Substitutions in a minibinder against a nicotinate-nucleotide adenylyltransferase

The target is a probable nicotinate-nucleotide adenylyltransferase from a Flavobacteriaceae bacterium.

Target sequence: MKKIGLFFGTFNPIHNGHLELAEFFLSNSDISEIYFIVTPVNPFKVNSKIIDDRFRFEMVKIATANEKNFYPSNIEFNIPPPNYTINTISKIIREFPNNKFSILMGEDNLSSFNKWKDYKLILENVELYIYPRENKFPVPDDLKNNPRIKSFKAPLINFSSTQIRNRVREDKGISTLVPRKVFDYIRKQNFYLLD

Starting binder sequence: SEEMTEEDKELIKRKLEEFPPYYGKGEIDEFFEKAMKETTKEEFKLFLREFRGYMSQHLIDKDDQEDLDEYLAEQLALAEQ

Predicted complex (target, then binder):
């Protein structure tokens, strides 16, 4: 029975920080495969257009094509809104009944996890694997010492997709921040040039 | 650092349930404008904090939370004016 890591994000774009975290979990946990689950909508883009979820999914496909045990997923694209994580988890479990799952999230996201819809039911069905963030974030009292929540000493990632998008707009290099083929795709499509 | 009253919790829960997660930016701006008008400044600050926690389930990656935090900072600034 395989343990699958679920890595949610808009991936706008996917970058080397995402891939480094995913590789860490493959090498340092019981996770055997990572699914990059593309979030179809982020309505809080203030000063830039979010590119279409199909292009973001394509960039994830490009980034994972030659990576062993990394898989792109568009499973959320066909889930009716509102897109609560419990609904996505329920669909995944129905489609992959012989697997176990862990959601990969940062310490900052864990600090708010008890505000998620049906969070106790989520924990009945999956584990949470936690990577560190630069700042300290308190763990909610009701989640402390929960055996289904596991913290890992993963690398700290000190850059973001927002910084990458800003660098493209400002005609600054991003070649060390994304896979070469993702860089080439961004340039070919003229993504992120407008803010 | 004030704790939320039970009345504050219920008010915030009701407003969060009204959030249209599939709406465009204009509809989201109207949602926050309405919340600001219907609450005191202190209630609105509590609402922003609870909204941030509620929305994290839709924006799990750290990069996506930055976009949310930028938006909420702008809403707080509007309420402070």
């Amino acid at each position: 029975m395989k343990k699958i890591g679920l890595f949610f994000g808009t991936f706008n774009p996917i970058h080397n920080g995402h891939l480094e975290l995913a590789e860490f979990f493959l090498s340092n946990s019981d996770i055997s495969e990572i699914y990059f689950i593309v979030t179809p909508v982020n309505p809080f883009k203030v000063n830039s257009k979010i590119i279409d979820d199909r292009f973001r999914f394509e960039m994830v496909k490009i980034a994972t094509a030659n990576e062993k045990n990394f898989y792109p997923s568009n499973i959320e694209f066909n889930i009716p809104p509102p897109n609560y994580t419990i609904n996505t988890i329920s669909k995944i479990i129905r489609e992959f009944p012989n697997n176990k799952f862990s959601i990969l999230m940062g310490e900052d996201n864990l600090s708010s996890f008890n505000k998620w819809k049906d969070y106790k039911l989520i924990l009945e069905n999956v584990e949470l694997y936690i990577y560190p963030r630069e700042n300290k974030f308190p763990v909610p009292d009701d989640l402390k010492n929960n055996p289904r929540i596991k913290s890992f000493k993963a690398p700290l990632i000190n850059f973001s997709s927002t910084q990458i998008r800003n660098r493209v707009r400002e005609d600054k290099g991003i070649s060390t921040l994304v896979p070469r083929k993702v860089f080439d795709y961004i340039r070919k499509q003229n993504f992120y040039l407008l803010d | 650092s004030e704790e939320m009253t039970e009345e504050d919790k219920e008010l915030i829960k009701r407003k969060l349930e009204e959030f249209p997660p599939y709406y465009g930016k204009g509809e989201i701006d109207e949602f926050f404008e309405k919340a600001m008008k219907e609450t005191t400044k202190e209630e609105f600050k509590l609402f922003l904090r609870e909204f941030r926690g509620y929305m994290s389930q839709h924006l799990i990656d750290k990069d996506d939370q930055e976009d949310l935090d930028e938006y909420l900072a702008e809403q707080l600034a509007l309420a402070e004016q």

Every structure and effect on binding described here is computed rather than measured.

1. Problem: What does D63->E, in the binder's fourth helix, do? Solution: It is predicted to diminish binding. D63 hydrogen-bonds to the target's H15, H18 and S161. Glutamate instead reaches target T162 and R165, and the binder shifts. The charge is unchanged, so aspartate's shorter reach probably suits this polar site. The starting design remains the parent sequence.

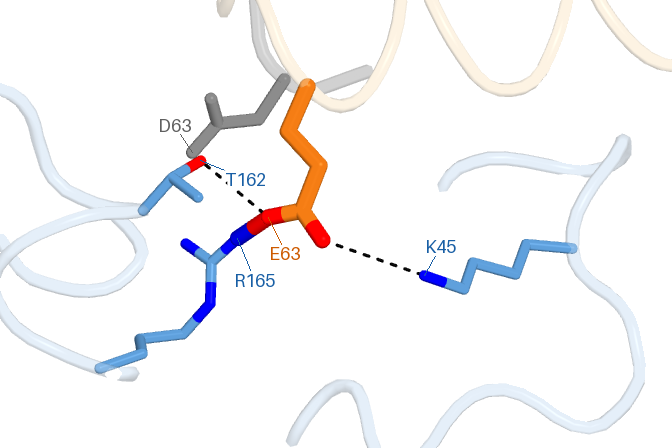
D63->E near target K45, T162 and R165 (blue), with the old side chain gray, the new one orange and the old binder laid onto the new pose. Here and below, any dashes link polar atoms that lie close in one sampled model; only those that persist from model to model count as bonds in the text.

2. Problem: How does the same lengthening fare one turn along, with D67->E? Solution: This candidate is predicted to boost binding and becomes the parent sequence. E67 keeps aspartate's contacts with target N42, K45 and R165 and adds a hydrogen bond to T162. That extra reach may outweigh the bond lost between binder E66 and target S160.

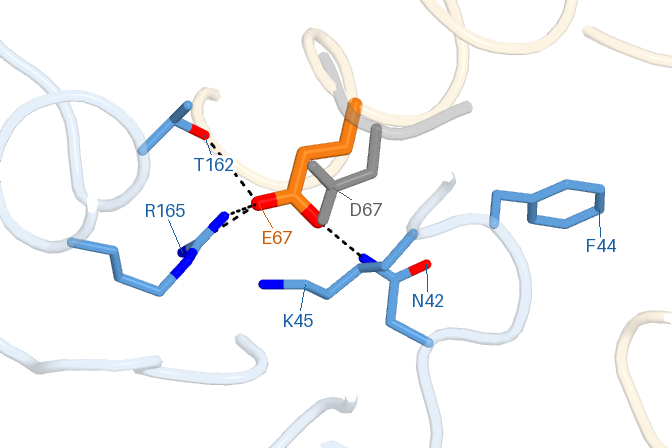
D67->E with target N42, K45, T162 and R165.

3. Problem: What about I60->L, in the loop between the binder's third and fourth helices? Solution: Predicted binding diminishes sharply. I60 rests against target F8 and W116, and its backbone hydrogen-bonds to N109. The leucine candidate cannot be placed reliably on the target, so there are no new contacts to explain the loss.

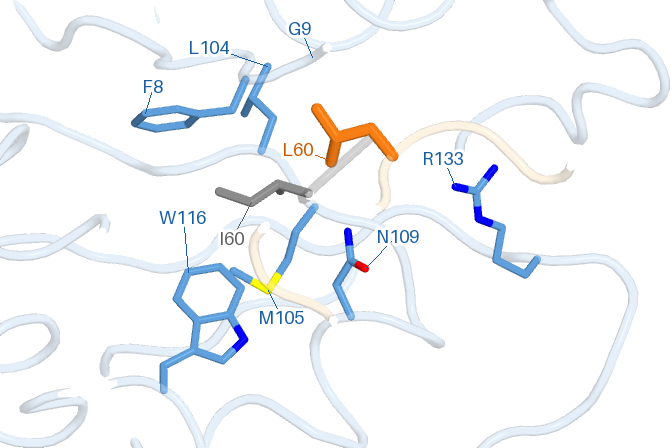
I60->L with target F8, M105, N109 and W116.

4. Problem: Does removing a charge from the fourth helix with D69->N matter? Solution: The substitution is predicted to diminish binding. Neither residue makes lasting contact with the target, and the one change elsewhere is that binder I60 now meets target M105. The contacts leave this result unexplained.

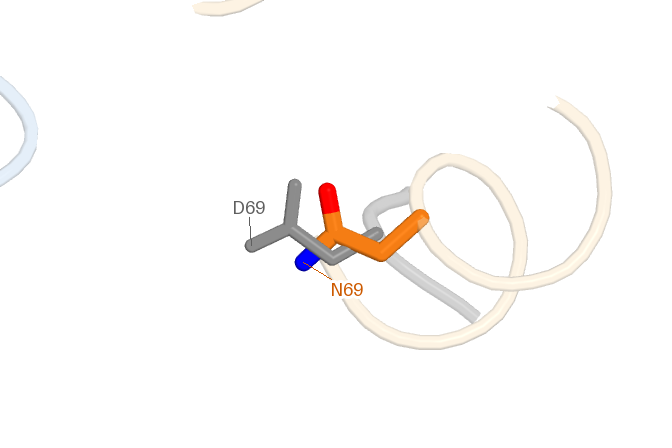
D69->N, with no target residue near enough to draw.

5. Problem: What happens when P21->E in the first helix, H58->F in the third and I60->L come together? Solution: They are predicted to boost binding, and all three enter the parent sequence. F58 gives up histidine's hydrogen bond to the target's N83 backbone but lies against P82 as well as N83 and Y84, a plausible home for a nonpolar ring. L60 reproduces isoleucine's contacts, despite its earlier result alone, and binder position 21 has no steady partner before or after. No single substitution can take the credit.

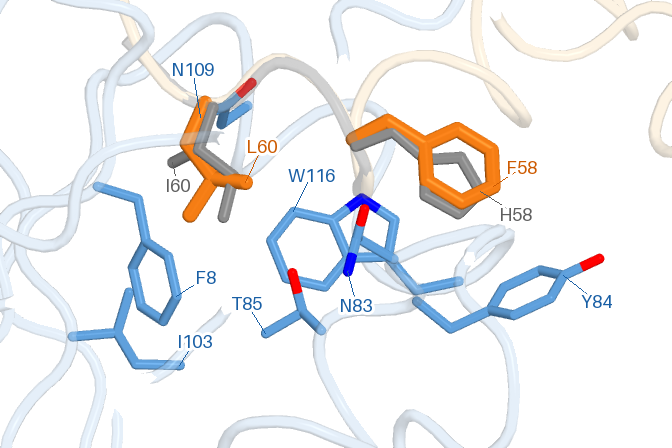
I60->L and H58->F with target F8, N83, Y84 and W116.

6. Problem: How does the fourth helix respond to K62->P, D69->N and L78->V? Solution: The trio is predicted to diminish binding. Proline removes a positive charge beside target R133 and meets F7 and H18, but lysine's hydrogen bond to the target's F159 backbone disappears. Binder N69 only grazes the target, V78 makes no lasting contact, and P20 and Y23 lose packing. The cost could come from any of the three substitutions.

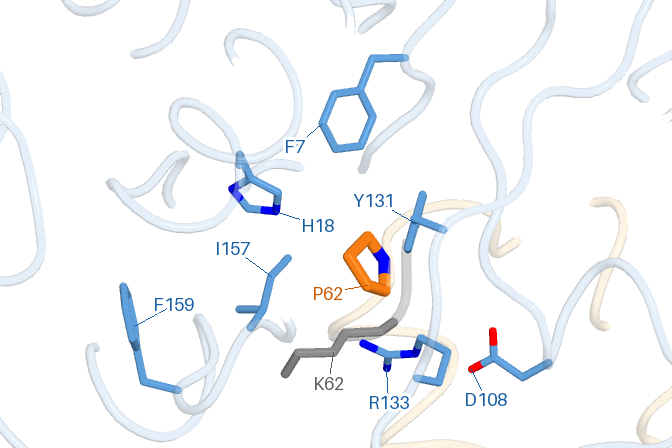
K62->P with target F7, H18, R133 and F159.

7. Problem: What is the effect of E67->P in the same helix? Solution: It is predicted to diminish binding greatly. In the parent sequence, E67 forms salt bridges with target K45 and R165 and a hydrogen bond with T162. Proline loses these and merely brushes target F44. Lacking a backbone NH, it may also disturb the helix.

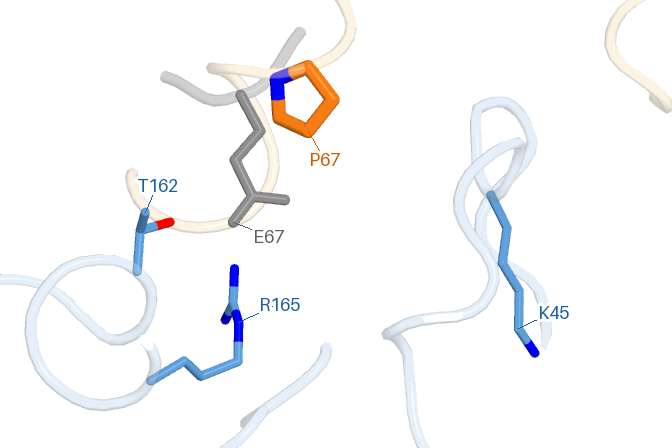
E67->P with target K45, T162 and R165.

8. Problem: And F19->L in the first helix, with E66->L and E67->Q in the fourth? Solution: Predicted binding diminishes steeply. Binder position 19 lets go of target P43, position 66 loses its salt bridge to target R133, and position 67 loses those to K45 and R165. Neutralizing two acids that face basic residues is a likely cause, though no substitution is isolated here.

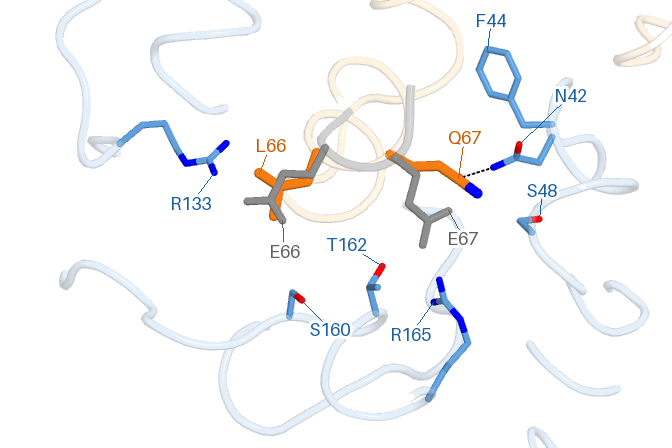
E67->Q and E66->L with target F44, R133, S160 and R165.

9. Problem: What comes of P20->E, S56->A and K62->L, in the first, third and fourth helices? Solution: This candidate is predicted to diminish binding. E20 gains a hydrogen bond to target Y84, and L62 nestles among target H18, Y131, R133 and I157. However, A56 cannot keep serine's hydrogen bond to target W116, and binder L60 and D64 lose bonds to target N109 and the T10 backbone. The gains apparently fail to cover the losses.

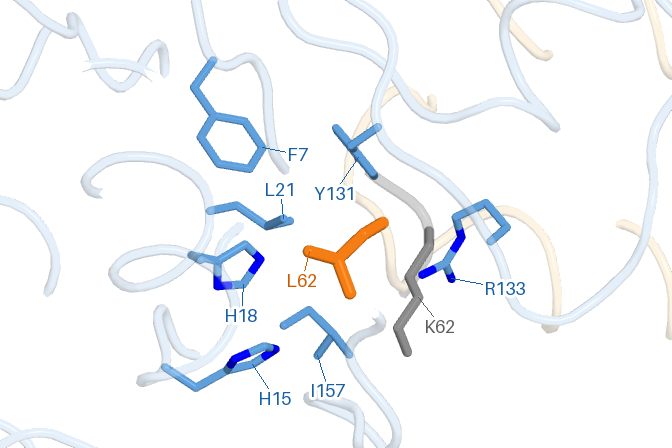
K62->L with target H18, Y131, R133 and I157.

10. Problem: How do R49->Y and E50->N in the third helix fare alongside L59->T in the following loop? Solution: Together they are predicted to diminish binding. Y49 and N50 both touch target K115, but E50's salt bridge to it is gone. T59 contacts target G9 rather than P43, the binder shifts, and its L60 leaves target F8, N109 and W116. Either the lost charge pair or the displaced loop could be responsible.

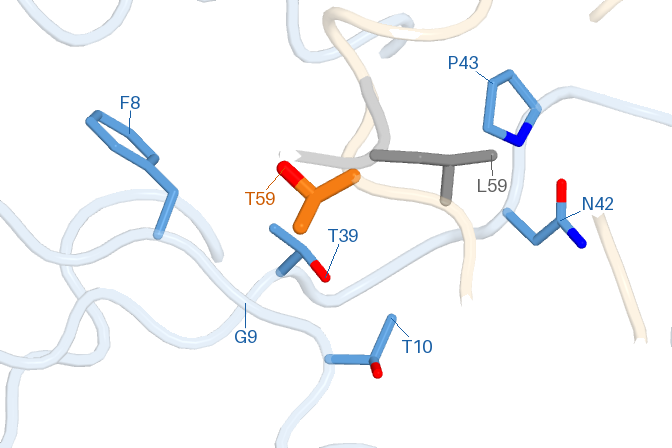
L59->T with target F8, G9, T10 and P43.

11. Problem: What if the third helix carries R49->K, S56->K and Q57->F? Solution: Binding is predicted to diminish drastically, and no dependable bound structure emerges. In the parent sequence, R49 only skims target K115, whereas S56 hydrogen-bonds to target W116. Binder Q57 lies against target Y84 and W116 while bonding to T85 and K117. Bulkier residues at 56 and 57 may not fit there.

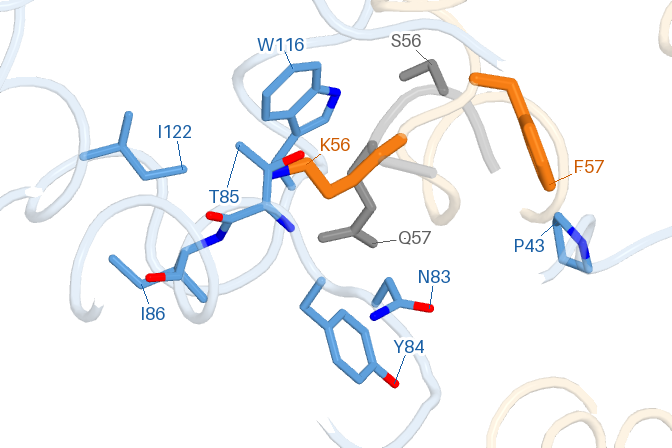
Q57->F and S56->K laid onto the earlier design's pose, with target Y84, T85 and W116.

12. Problem: What does a polar residue do in the binder's loop, with L60->Q? Solution: Predicted binding is essentially unchanged, and the parent sequence keeps leucine. Glutamine still rests against target F8 and W116, though the backbone hydrogen bond to N109 is lost. Its methylene groups may supply enough packing.

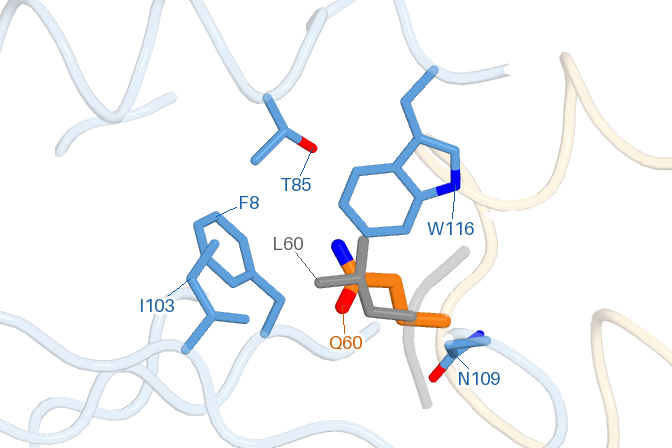
L60->Q with target F8, N109 and W116.

13. Problem: What follows from G24->R, in the loop after the first helix, plus F58->Y and E67->D? Solution: The combination is predicted to diminish binding strongly. G24's backbone hydrogen bond with target P43 vanishes, and arginine hardly reaches target P81 and P82. Y58 keeps the ring's contacts, but binder Y54 loses its hold on target Y84. D67 still pairs with target R165, which hints that the other two substitutions account for more of the loss.

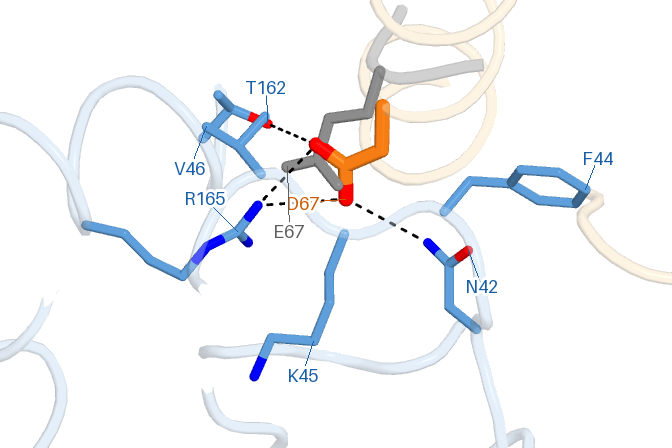
E67->D with target N42, K45, T162 and R165.

14. Problem: How about F58->S in the third helix, with D63->Q and Y71->V in the fourth? Solution: Predicted binding diminishes severely. The substitutions remove the ring lying on target P82, N83 and Y84, the acid bonded to target H15 and S161, and the ring against target F44. The candidate has no trustworthy placement, perhaps because three separate footholds change at once.

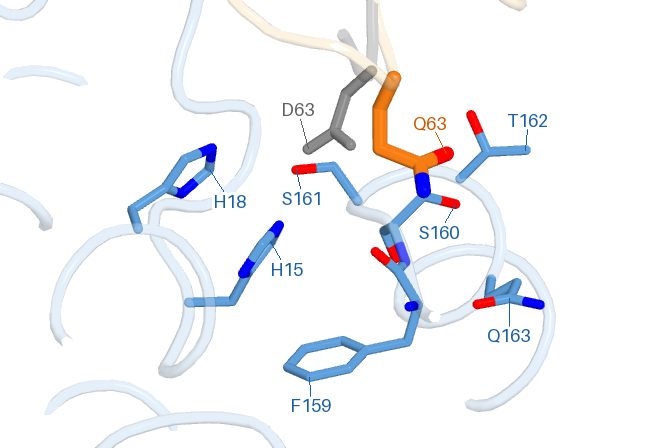
D63->Q laid onto the earlier design's pose, with target H15, H18, S160 and S161.

15. Problem: What does F58->Y do by itself? Solution: One added hydroxyl is predicted to diminish binding greatly. Tyrosine still covers target P82, N83 and Y84 and even hydrogen-bonds to Y84. Yet binder Y54 loses its packing against target Y84, as in candidate 13, and binder M55 leaves target P43. The hydroxyl may unsettle its neighbors, although these changes seem modest for so large an effect.

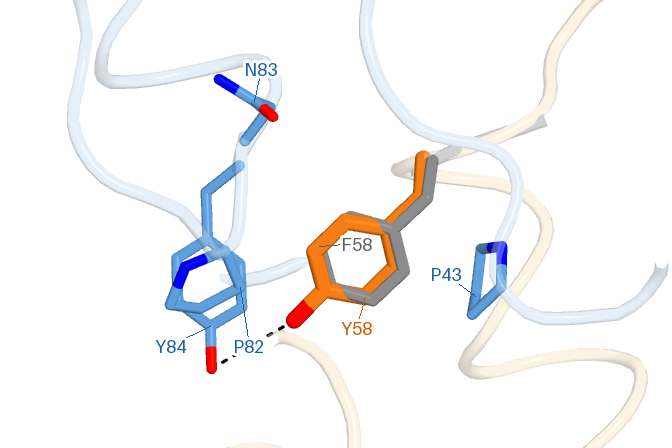
F58->Y with target P43, P82, N83 and Y84.

16. Problem: What happens when L60->I restores the original loop residue? Solution: Predicted binding holds about level, and leucine stays. Both isomers contact target F8 and W116 and keep the backbone bond to N109. This suggests that candidate 5 owes its gain to one or both of its other substitutions, and that the loss in candidate 3 depends on the surrounding sequence.

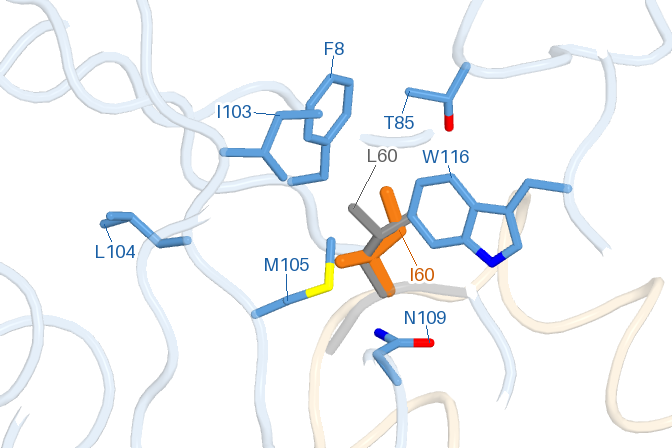
L60->I with target F8, M105, N109 and W116.

The best design overall is candidate 5. Its substitutions, P21->E, H58->F, I60->L and the inherited D67->E, are together predicted to boost binding greatly over the start.

Final binder sequence: SEEMTEEDKELIKRKLEEFPEYYGKGEIDEFFEKAMKETTKEEFKLFLREFRGYMSQFLLDKDDQEELDEYLAEQLALAEQ

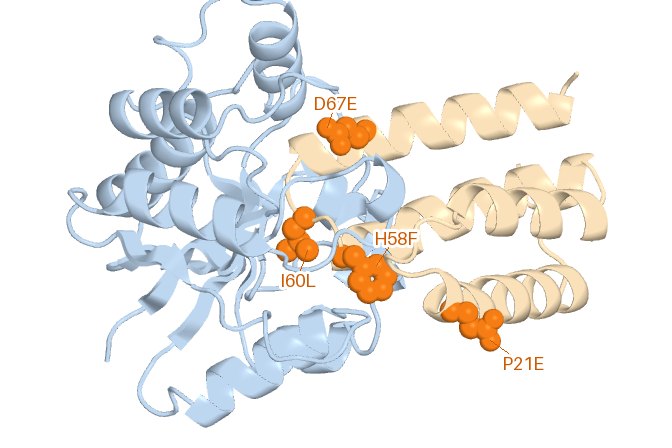
The final complex, with the target pale blue, the binder pale orange and the substituted side chains as orange spheres.

What does this target want from a binder? The predictions favor an acidic fourth helix with side chains of matching length: aspartate at 63 for target H15 and S161, and glutamate at 67 for target K45, T162 and R165. Binder E50 and E66 pair with target K115 and R133, though their value is tested only in combinations.

In the third helix, the predictions favor phenylalanine over tyrosine at 58, with binder Y54 sharing target Y84, and seemingly the polar S56 and Q57 beside target W116. Binder position 60 meets target F8 and W116, and in the final design leucine, isoleucine and glutamine serve about equally. The changes to avoid are lengthening D63, putting proline at 67, adding a hydroxyl at 58, probably crowding 56 and 57, and, for unclear reasons, replacing D69 with asparagine.